Biochemist: The target is a single-stranded DNA-binding protein from the Terrabacteria group: MLNQFVIVGRLVRDPELHETDNGKKVTNITVAVPRSYKNANGEYETDFIRCTLWAGVAQNTTEYCKKGDLLGVKGRVQTRNVEKDDKPTSVIEMVAEKITFLSNKKAEAD

The starting binder is a nanobody, numbered sequentially along its chain: DVQLQESGGGLVQAGGSLRLSCAASGSIDDFAITGWWRQAPGKEREFVARIRFDDSIDLADSVKGRFTISIDSAENTLALQMNRLKPEDTAVYYCFAQSEERYWGQGTQVTVSS

Here is the predicted structure of the unmutated complex.
């Protein structure tokens, strides 16, 4: 029904394209998203948000995006069951559906 | 899993210098943050220095002008150059790396004698 996330941030590392056993293309990215408010110590914290990219989104992002690029990421939040120490664990997965390139790390010249 | 290993600690006279190194099992350039924390006996672990993936550097006020942090990408190491050491700098120094997960080294002892 209603399930969407939207974040803007900088790519922490170069993406690497992988294939699953079923031949599907996948990559994971980490997006650095600064908080707009200060913590108790007067400092702005940064969230490092992992997103999973599939198929054409994975391929295009890996081909055209590099560490430090400013990206807009739209996608869906979902759960996935994984095994951790012989126990099934439910984790939250951020699945990116659209990547918008906004600028590279050197676009802000003064 | 990422493993971090510090080296370069030891005993030094006040006013002396030491250089700490931290080797990473993965590429050190892949972390959002790399840095150094320290812990003196009976005290909580405290921030010393860090480098972010955008190359910005933070230093604790107590070490500004004396300590320099750097990454050697060719050697895949994080370094902390410590000059004009004081007895107050005596601590176990920990290498730190972070993206989604946080990783700590086992620590290296630095002892500054008066």
């Amino acid at each position: 029904m209603l399930n969407q996330f939207v974040i803007v941030g900088r790519l922490v590392r170069d993406p690497e394209l992988h294939e699953t056993d079923n031949g599907k293309k996948v990559t994971n990215i980490t997006v650095a998203v600064p908080r707009s408010y200060k913590n108790a110590n007067g400092e702005y914290e940064t969230d490092f948000i992992r997103c999973t990219l599939w198929a054409g989104v994975a391929q295009n992002t890996t081909e055209y995006c590099k560490k430090g690029d400013l990206l807009g990421v739209k996608g869906r939040v979902q759960t996935r069951n994984v095994e951790k120490d012989d126990k099934p664990t439910s984790v939250i997965e951020m699945v990116a559906e659209k990547i918008t390139f906004l600028s590279n790390k050197k676009a802000e010249a003064d | 899993d990422v493993q971090l290993q510090e080296s370069g600690g030891g005993l030094v006279q006040a006013g002396g210098s030491l250089r700490l190194s931290c080797a990473a099992s993965g590429s050190i350039d892949d972390f959002a943050i790399t840095g150094w924390w320290r812990q003196a006996p009976g005290k909580e672990r405290e921030f010393v220095a860090r480098i972010r993936f955008d190359d910005s550097i933070d230093l604790a006020d107590s070490v500004k002008g004396r300590f320099t942090i750097s990454i050697d990408s060719a050697e895949n190491t994080l370094a902390l150059q410590m000059n004009r050491l004081k007895p107050e700098d005596t601590a176990v120094y920990y290498c730190f790396a972070q993206s989604e997960e946080r990783y700590w080294g086992q620590g290296t002892q630095v002892t500054v004698s008066s």

Where does it sit?

Structural biologist: On target strands and loops, where hydrophobic Leu11, Val12 and Phe48 lie among basic Arg10, Arg13 and Lys67. Every structure and binding effect here is a prediction, with no binder made or assayed. Each mutant is compared with its parent, the best design so far.

Biochemist: Take Asp29→Ser and Ala32→Val in CDR1, with Ser99→Asn in CDR3.

Structural biologist: Asp29's backbone hydrogen-bonds to target Lys67, Ala32 lies against target Val12 and Phe48, and Ser99 hydrogen-bonds to target Arg13. The mutant is predicted to bind more tightly and becomes the parent. The pose shifts: binder Asp30 pairs with target Lys67, and framework Trp37 meets target Asn41 and Glu43. Ser29 and Asn99 make only glancing contact. Valine may fill the hydrophobic patch better, but no substitution is isolated.

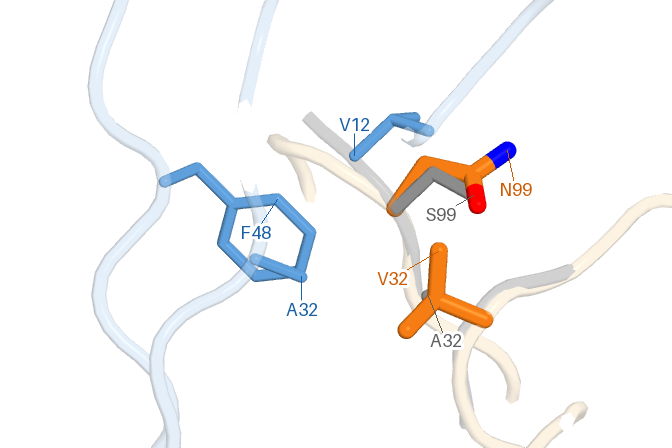
Ala32→Val and Ser99→Asn near target Val12 and Phe48, with the old binder overlaid on the new pose, old side chains gray, new ones orange and target residues blue. Throughout, dashed lines are the polar contacts of just the one model drawn; some don't hold up in repeat predictions, and the text doesn't count them.

Biochemist: What about Val32→Arg, Asp54→Ser and Arg102→Gly?

Structural biologist: Val32 covers that patch, while Asp54 in CDR2 and Arg102 in CDR3 form salt bridges with target Arg10 and Glu43, respectively. The modelled interaction gets far weaker, and no reliable pose emerges. Burying a charge and removing Arg102's bridge could both contribute.

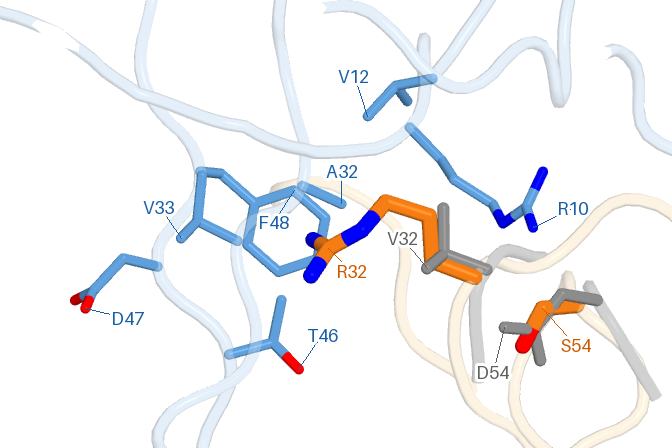
Asp54→Ser and Val32→Arg on the parent's pose, near target Arg10, Val12 and Phe48.

Biochemist: And Asp30→Ile, Ile33→Thr and Arg102→Lys?

Structural biologist: Asp30 pairs with target Lys67, Ile33 grazes target Thr46, and Arg102 pairs with target Glu43. This is a much poorer predicted binder, with uncertain placement. Isoleucine cannot form a salt bridge, though the other substitutions may matter too.

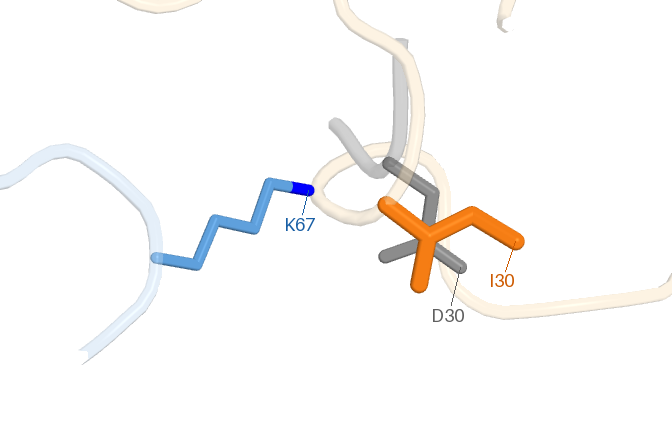
Asp30→Ile beside target Lys67.

Biochemist: Asp55→Glu with Asn99→Asp?

Structural biologist: Asp55, in CDR2, has no steady partner, and Asn99 brushes target Val12 and Phe48. The pair is predicted to be strongly deleterious, leaving no dependable pose. Such sparse contacts don't explain it.

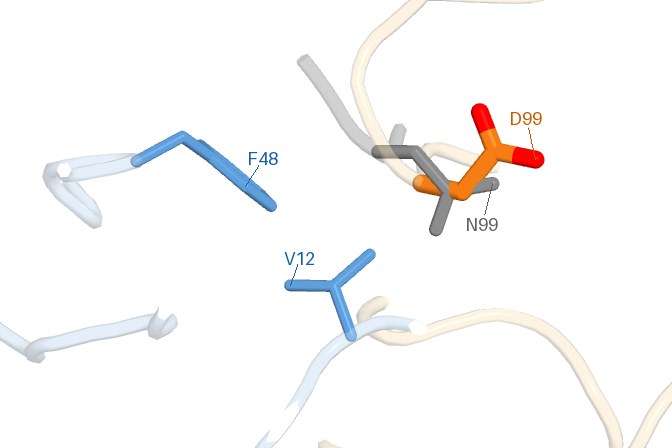
Asn99→Asp near target Val12 and Phe48.

Biochemist: How do Asp30→Glu, Arg52→Asn and Asp58→Phe fare?

Structural biologist: Asp30 holds target Lys67. In CDR2, Arg52 touches target Pro34 and hydrogen-bonds to Thr46, while Asp58 rests on target Tyr44. The mutant is expected to be a far weaker binder. Its placement is unresolved, and the cause could lie at any of these positions.

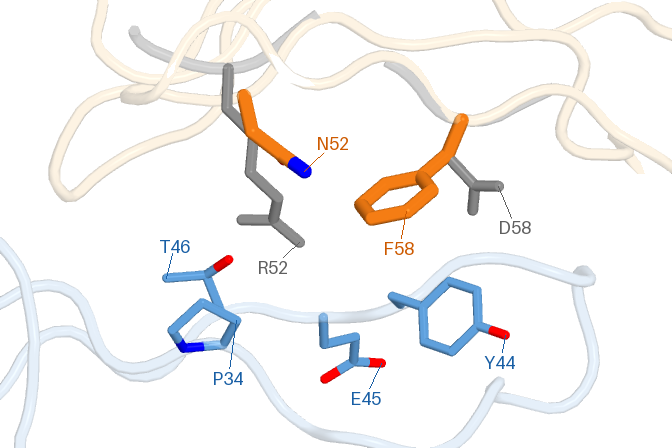
Arg52→Asn and Asp58→Phe on the parent's pose, near target Pro34, Tyr44 and Thr46.

Biochemist: Consider Phe53→Leu, Gln98→Lys and Arg102→Tyr.

Structural biologist: Phe53, in CDR2, lies against target Arg10, Lys67 and Gly68, and its backbone hydrogen-bonds to target Lys105. Gln98 touches target Phe48, and Arg102 pairs with target Glu43. Predicted binding is much weaker, without a convincing pose. Losing an aromatic face and a salt bridge together may be costly.

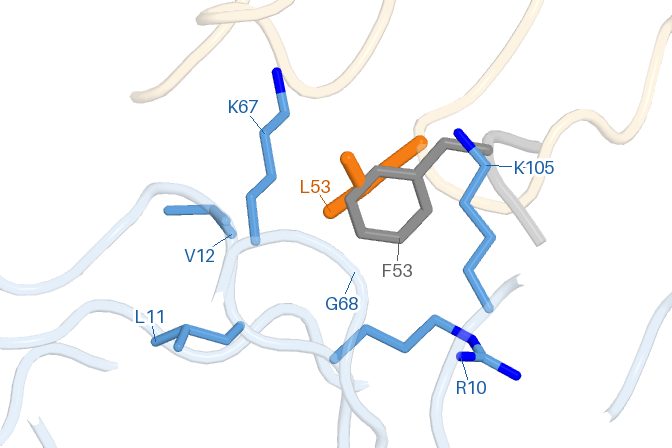
Phe53→Leu near target Arg10, Lys67 and Gly68.

Biochemist: What of Ile57→Thr, Asp58→Glu and Asn99→Asp?

Structural biologist: Ile57 has no lasting contact, Asp58 touches target Tyr44, and Asn99 skims the hydrophobic patch. The combination is predicted to be neutral, so the parent stays. Glu58 keeps the tyrosine contact, Asp99 grazes target Phe48, and binder Asp61 gains a bridge to target Lys38. Asp99 is tolerated here, which casts suspicion on Asp55→Glu earlier without proving it responsible.

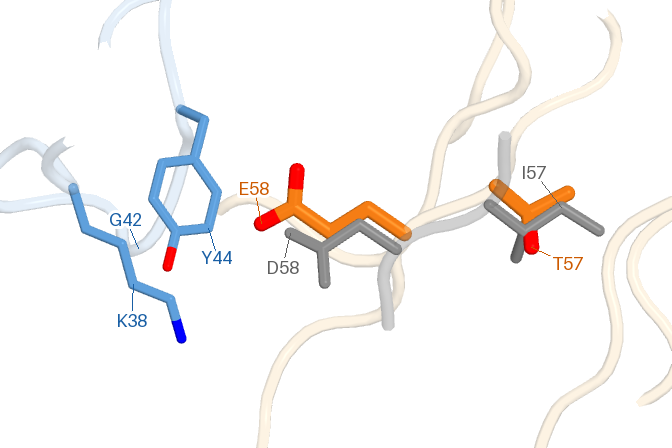
Asp58→Glu and Ile57→Thr near target Lys38 and Tyr44.

Biochemist: Ile33→Glu together with Glu100→Asp?

Structural biologist: Ile33 brushes target Thr46. Glu100, in CDR3, bridges to target Arg13 and lies against Thr30 and Phe48. The modelled interaction weakens sharply, and no trustworthy pose remains. Aspartate may be too short, or a charge at 33 may be unwelcome.

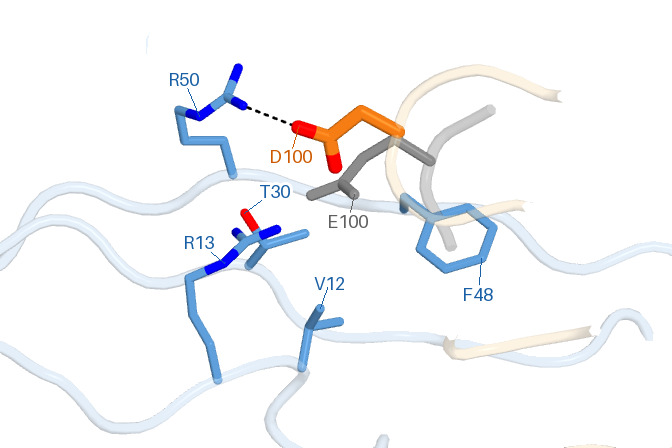
Glu100→Asp near target Arg13, Thr30 and Phe48.

Biochemist: What does Asp54→Lys do alone?

Structural biologist: Asp54 lies against target Arg10 in a salt bridge. Reversing its charge is predicted to be strongly beneficial, and this mutant becomes the parent. Lys54 itself has no steady partner. Elsewhere, binder Ile33 reaches target Phe48, binder Arg45's backbone bonds to target Asn41, and binder Arg50 pairs with target Glu43. Binder Asp30 loses its bridge, and Arg52 loosens its hold. Releasing Asp54's bridge may let the nanobody settle better, though the contacts don't establish that.

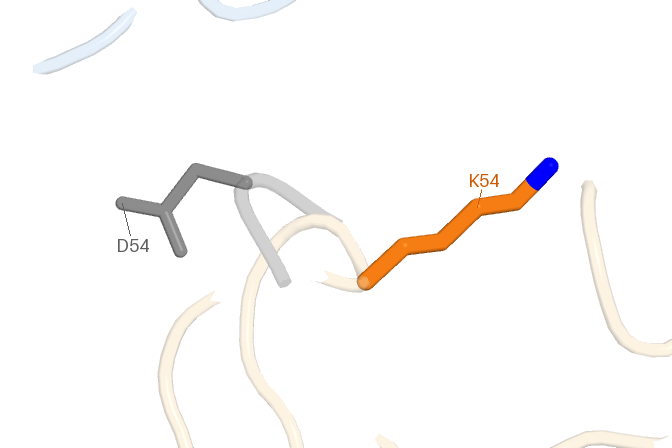
Asp54→Lys, with the old binder overlaid on the new pose and no target residue close enough to draw.

Biochemist: Now Val32→His, Glu100→Asp and Arg102→Tyr.

Structural biologist: Val32 sits on target Val12 and Phe48, while Glu100 and Arg102 bridge to target Arg13 and Glu43. The mutant is predicted to bind far more weakly and has no well-defined pose. A polar ring may disturb the patch while both bridges suffer.

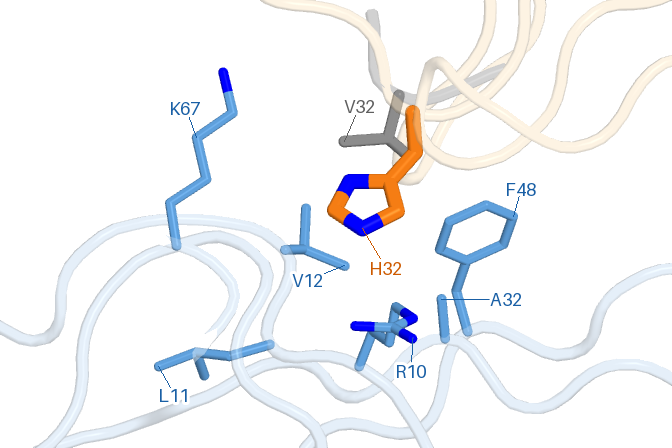
Val32→His near target Val12 and Phe48.

Biochemist: Phe53→Val by itself?

Structural biologist: In this parent, the ring contacts target Arg10, Leu11, Val12, Ala32 and Gly68. Valine makes a much poorer predicted binder. It only grazes target Arg10, and binder Val32 loses contact with target Val12. Hydrophobicity apparently isn't enough without size and reach.

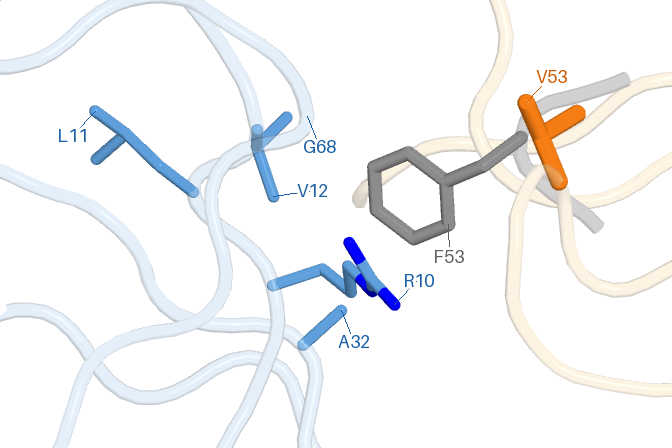
Phe53→Val near target Arg10, Leu11, Val12, Ala32 and Gly68.

Biochemist: And Glu100→Trp?

Structural biologist: Glu100 bridges to target Arg13, hydrogen-bonds to Thr30 and touches Phe48. The substitution is predicted to be severely deleterious, with no credible pose. The bulky indole cannot form that bridge and probably doesn't fit.

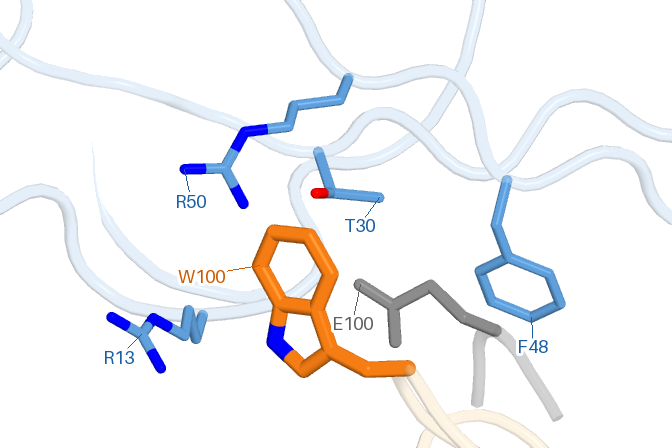
Glu100→Trp near target Arg13, Thr30 and Phe48.

Biochemist: How about Arg102→Val?

Structural biologist: Arg102 pairs with target Glu43. The mutant is expected to be a weaker binder. Valine finds no steady contact, and binder Arg45 loses its backbone bond to target Asn41. The salt bridge likely helps secure that target loop.

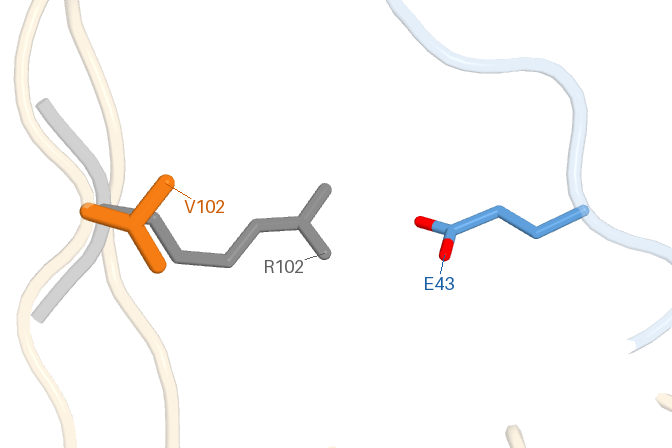
Arg102→Val beside target Glu43.

Biochemist: What happens with Phe53→Gly?

Structural biologist: It removes the ring from the target surface around Leu11 and Val12. The modelled interaction gets much weaker. Glycine just skims target Arg10 and Gly68, and binder Val32 and Ile33 both leave target Phe48. The ring seems to help seat CDR1 too.

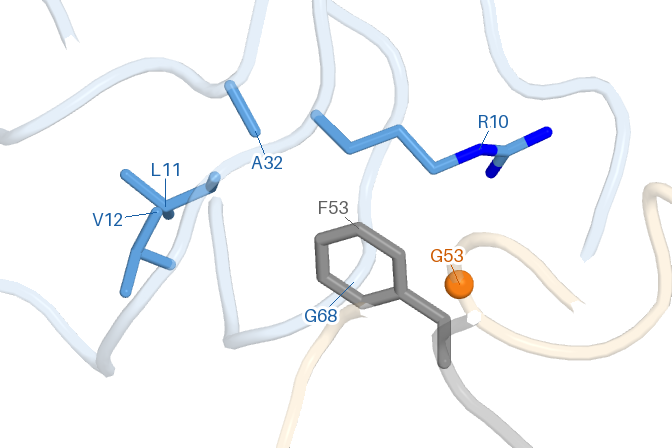
Phe53→Gly near target Arg10, Leu11, Val12 and Gly68.

Biochemist: Take Phe53→Asp, Asn99→Trp and Arg102→Glu.

Structural biologist: Phe53 covers that same surface, Asn99 brushes target Val12, Arg13 and Phe48, and Arg102 pairs with target Glu43. The mutant is predicted to bind far more weakly, with no reliable placement. Losing the ring and facing glutamate with glutamate are plausible causes, while tryptophan's part is unknown.

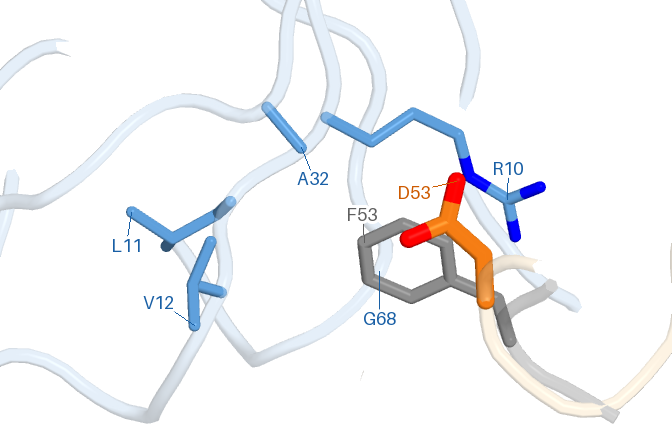
Phe53→Asp on the parent's pose, near target Arg10, Leu11 and Val12.

Biochemist: Arg52→Ala with Asp58→Glu?

Structural biologist: Arg52 now only grazes target Pro34 and Thr46, and Asp58 has no steady contact. The mutant is expected to be a stronger binder and becomes the parent. Ala52 brushes target Arg10, while Glu58 reaches target Tyr44. Trimming an underused arginine or lengthening the acid could help, but their effects aren't separated.

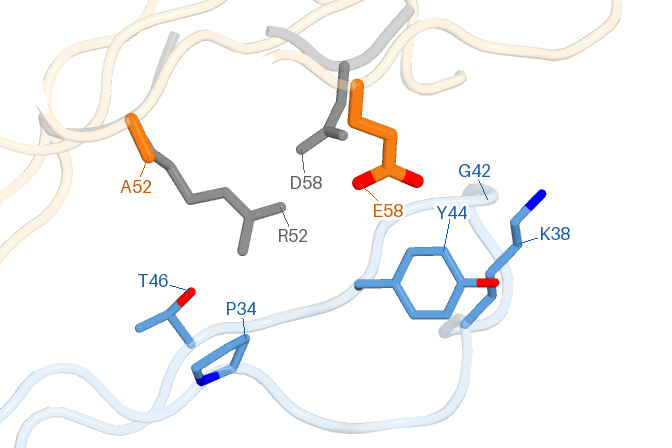
Asp58→Glu and Arg52→Ala near target Pro34, Tyr44 and Thr46.

Biochemist: And Glu100→Arg?

Structural biologist: Glu100 still engages target Arg13, Thr30 and Phe48. The modelled interaction gets weaker. Arginine keeps the phenylalanine contact but loses both the salt bridge and the hydrogen bond, suggesting that the carboxylate matters beyond packing.

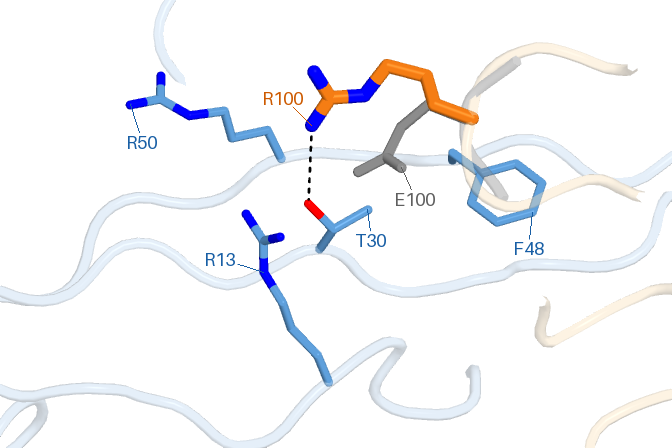
Glu100→Arg near target Arg13, Thr30 and Phe48.

Biochemist: Which design comes out best?

Structural biologist: The one carrying Asp29→Ser, Ala32→Val, Arg52→Ala, Asp54→Lys, Asp58→Glu and Ser99→Asn. It has a confidently modelled interface and is predicted to bind far more tightly than the start: DVQLQESGGGLVQAGGSLRLSCAASGSISDFVITGWWRQAPGKEREFVARIAFKDSIELADSVKGRFTISIDSAENTLALQMNRLKPEDTAVYYCFAQNEERYWGQGTQVTVSS

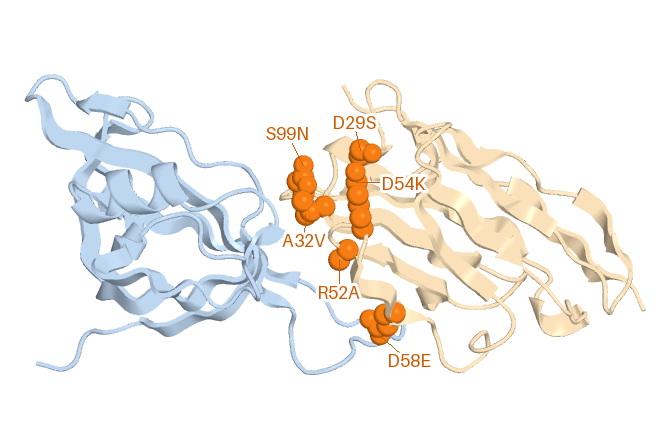
The final complex, with the target pale blue, the binder pale orange and side chains differing from the start as orange spheres.

Biochemist: So what does this target want?

Structural biologist: The predictions favor a large aromatic side chain at binder position 53, against target Arg10, Leu11 and Val12. They favor glutamate at 100 for target Arg13 and Thr30, and arginine at 102 for target Glu43. Lysine beats aspartate at 54, despite having no steady contact.

Other features have less direct support. The binder's aliphatic Val32 and Ile33 join Gln98 on target Phe48, its Asp55 pairs with target Arg10, and its Glu58 rests on target Tyr44. Framework Trp37, Arg45 and Phe47 hold the target loop from Asn41 to Glu43.

The predictions argue against shrinking Phe53, giving up the acid at 100 or removing Arg102's charge. More tentatively, they disfavor polar or charged side chains at 32 and 33.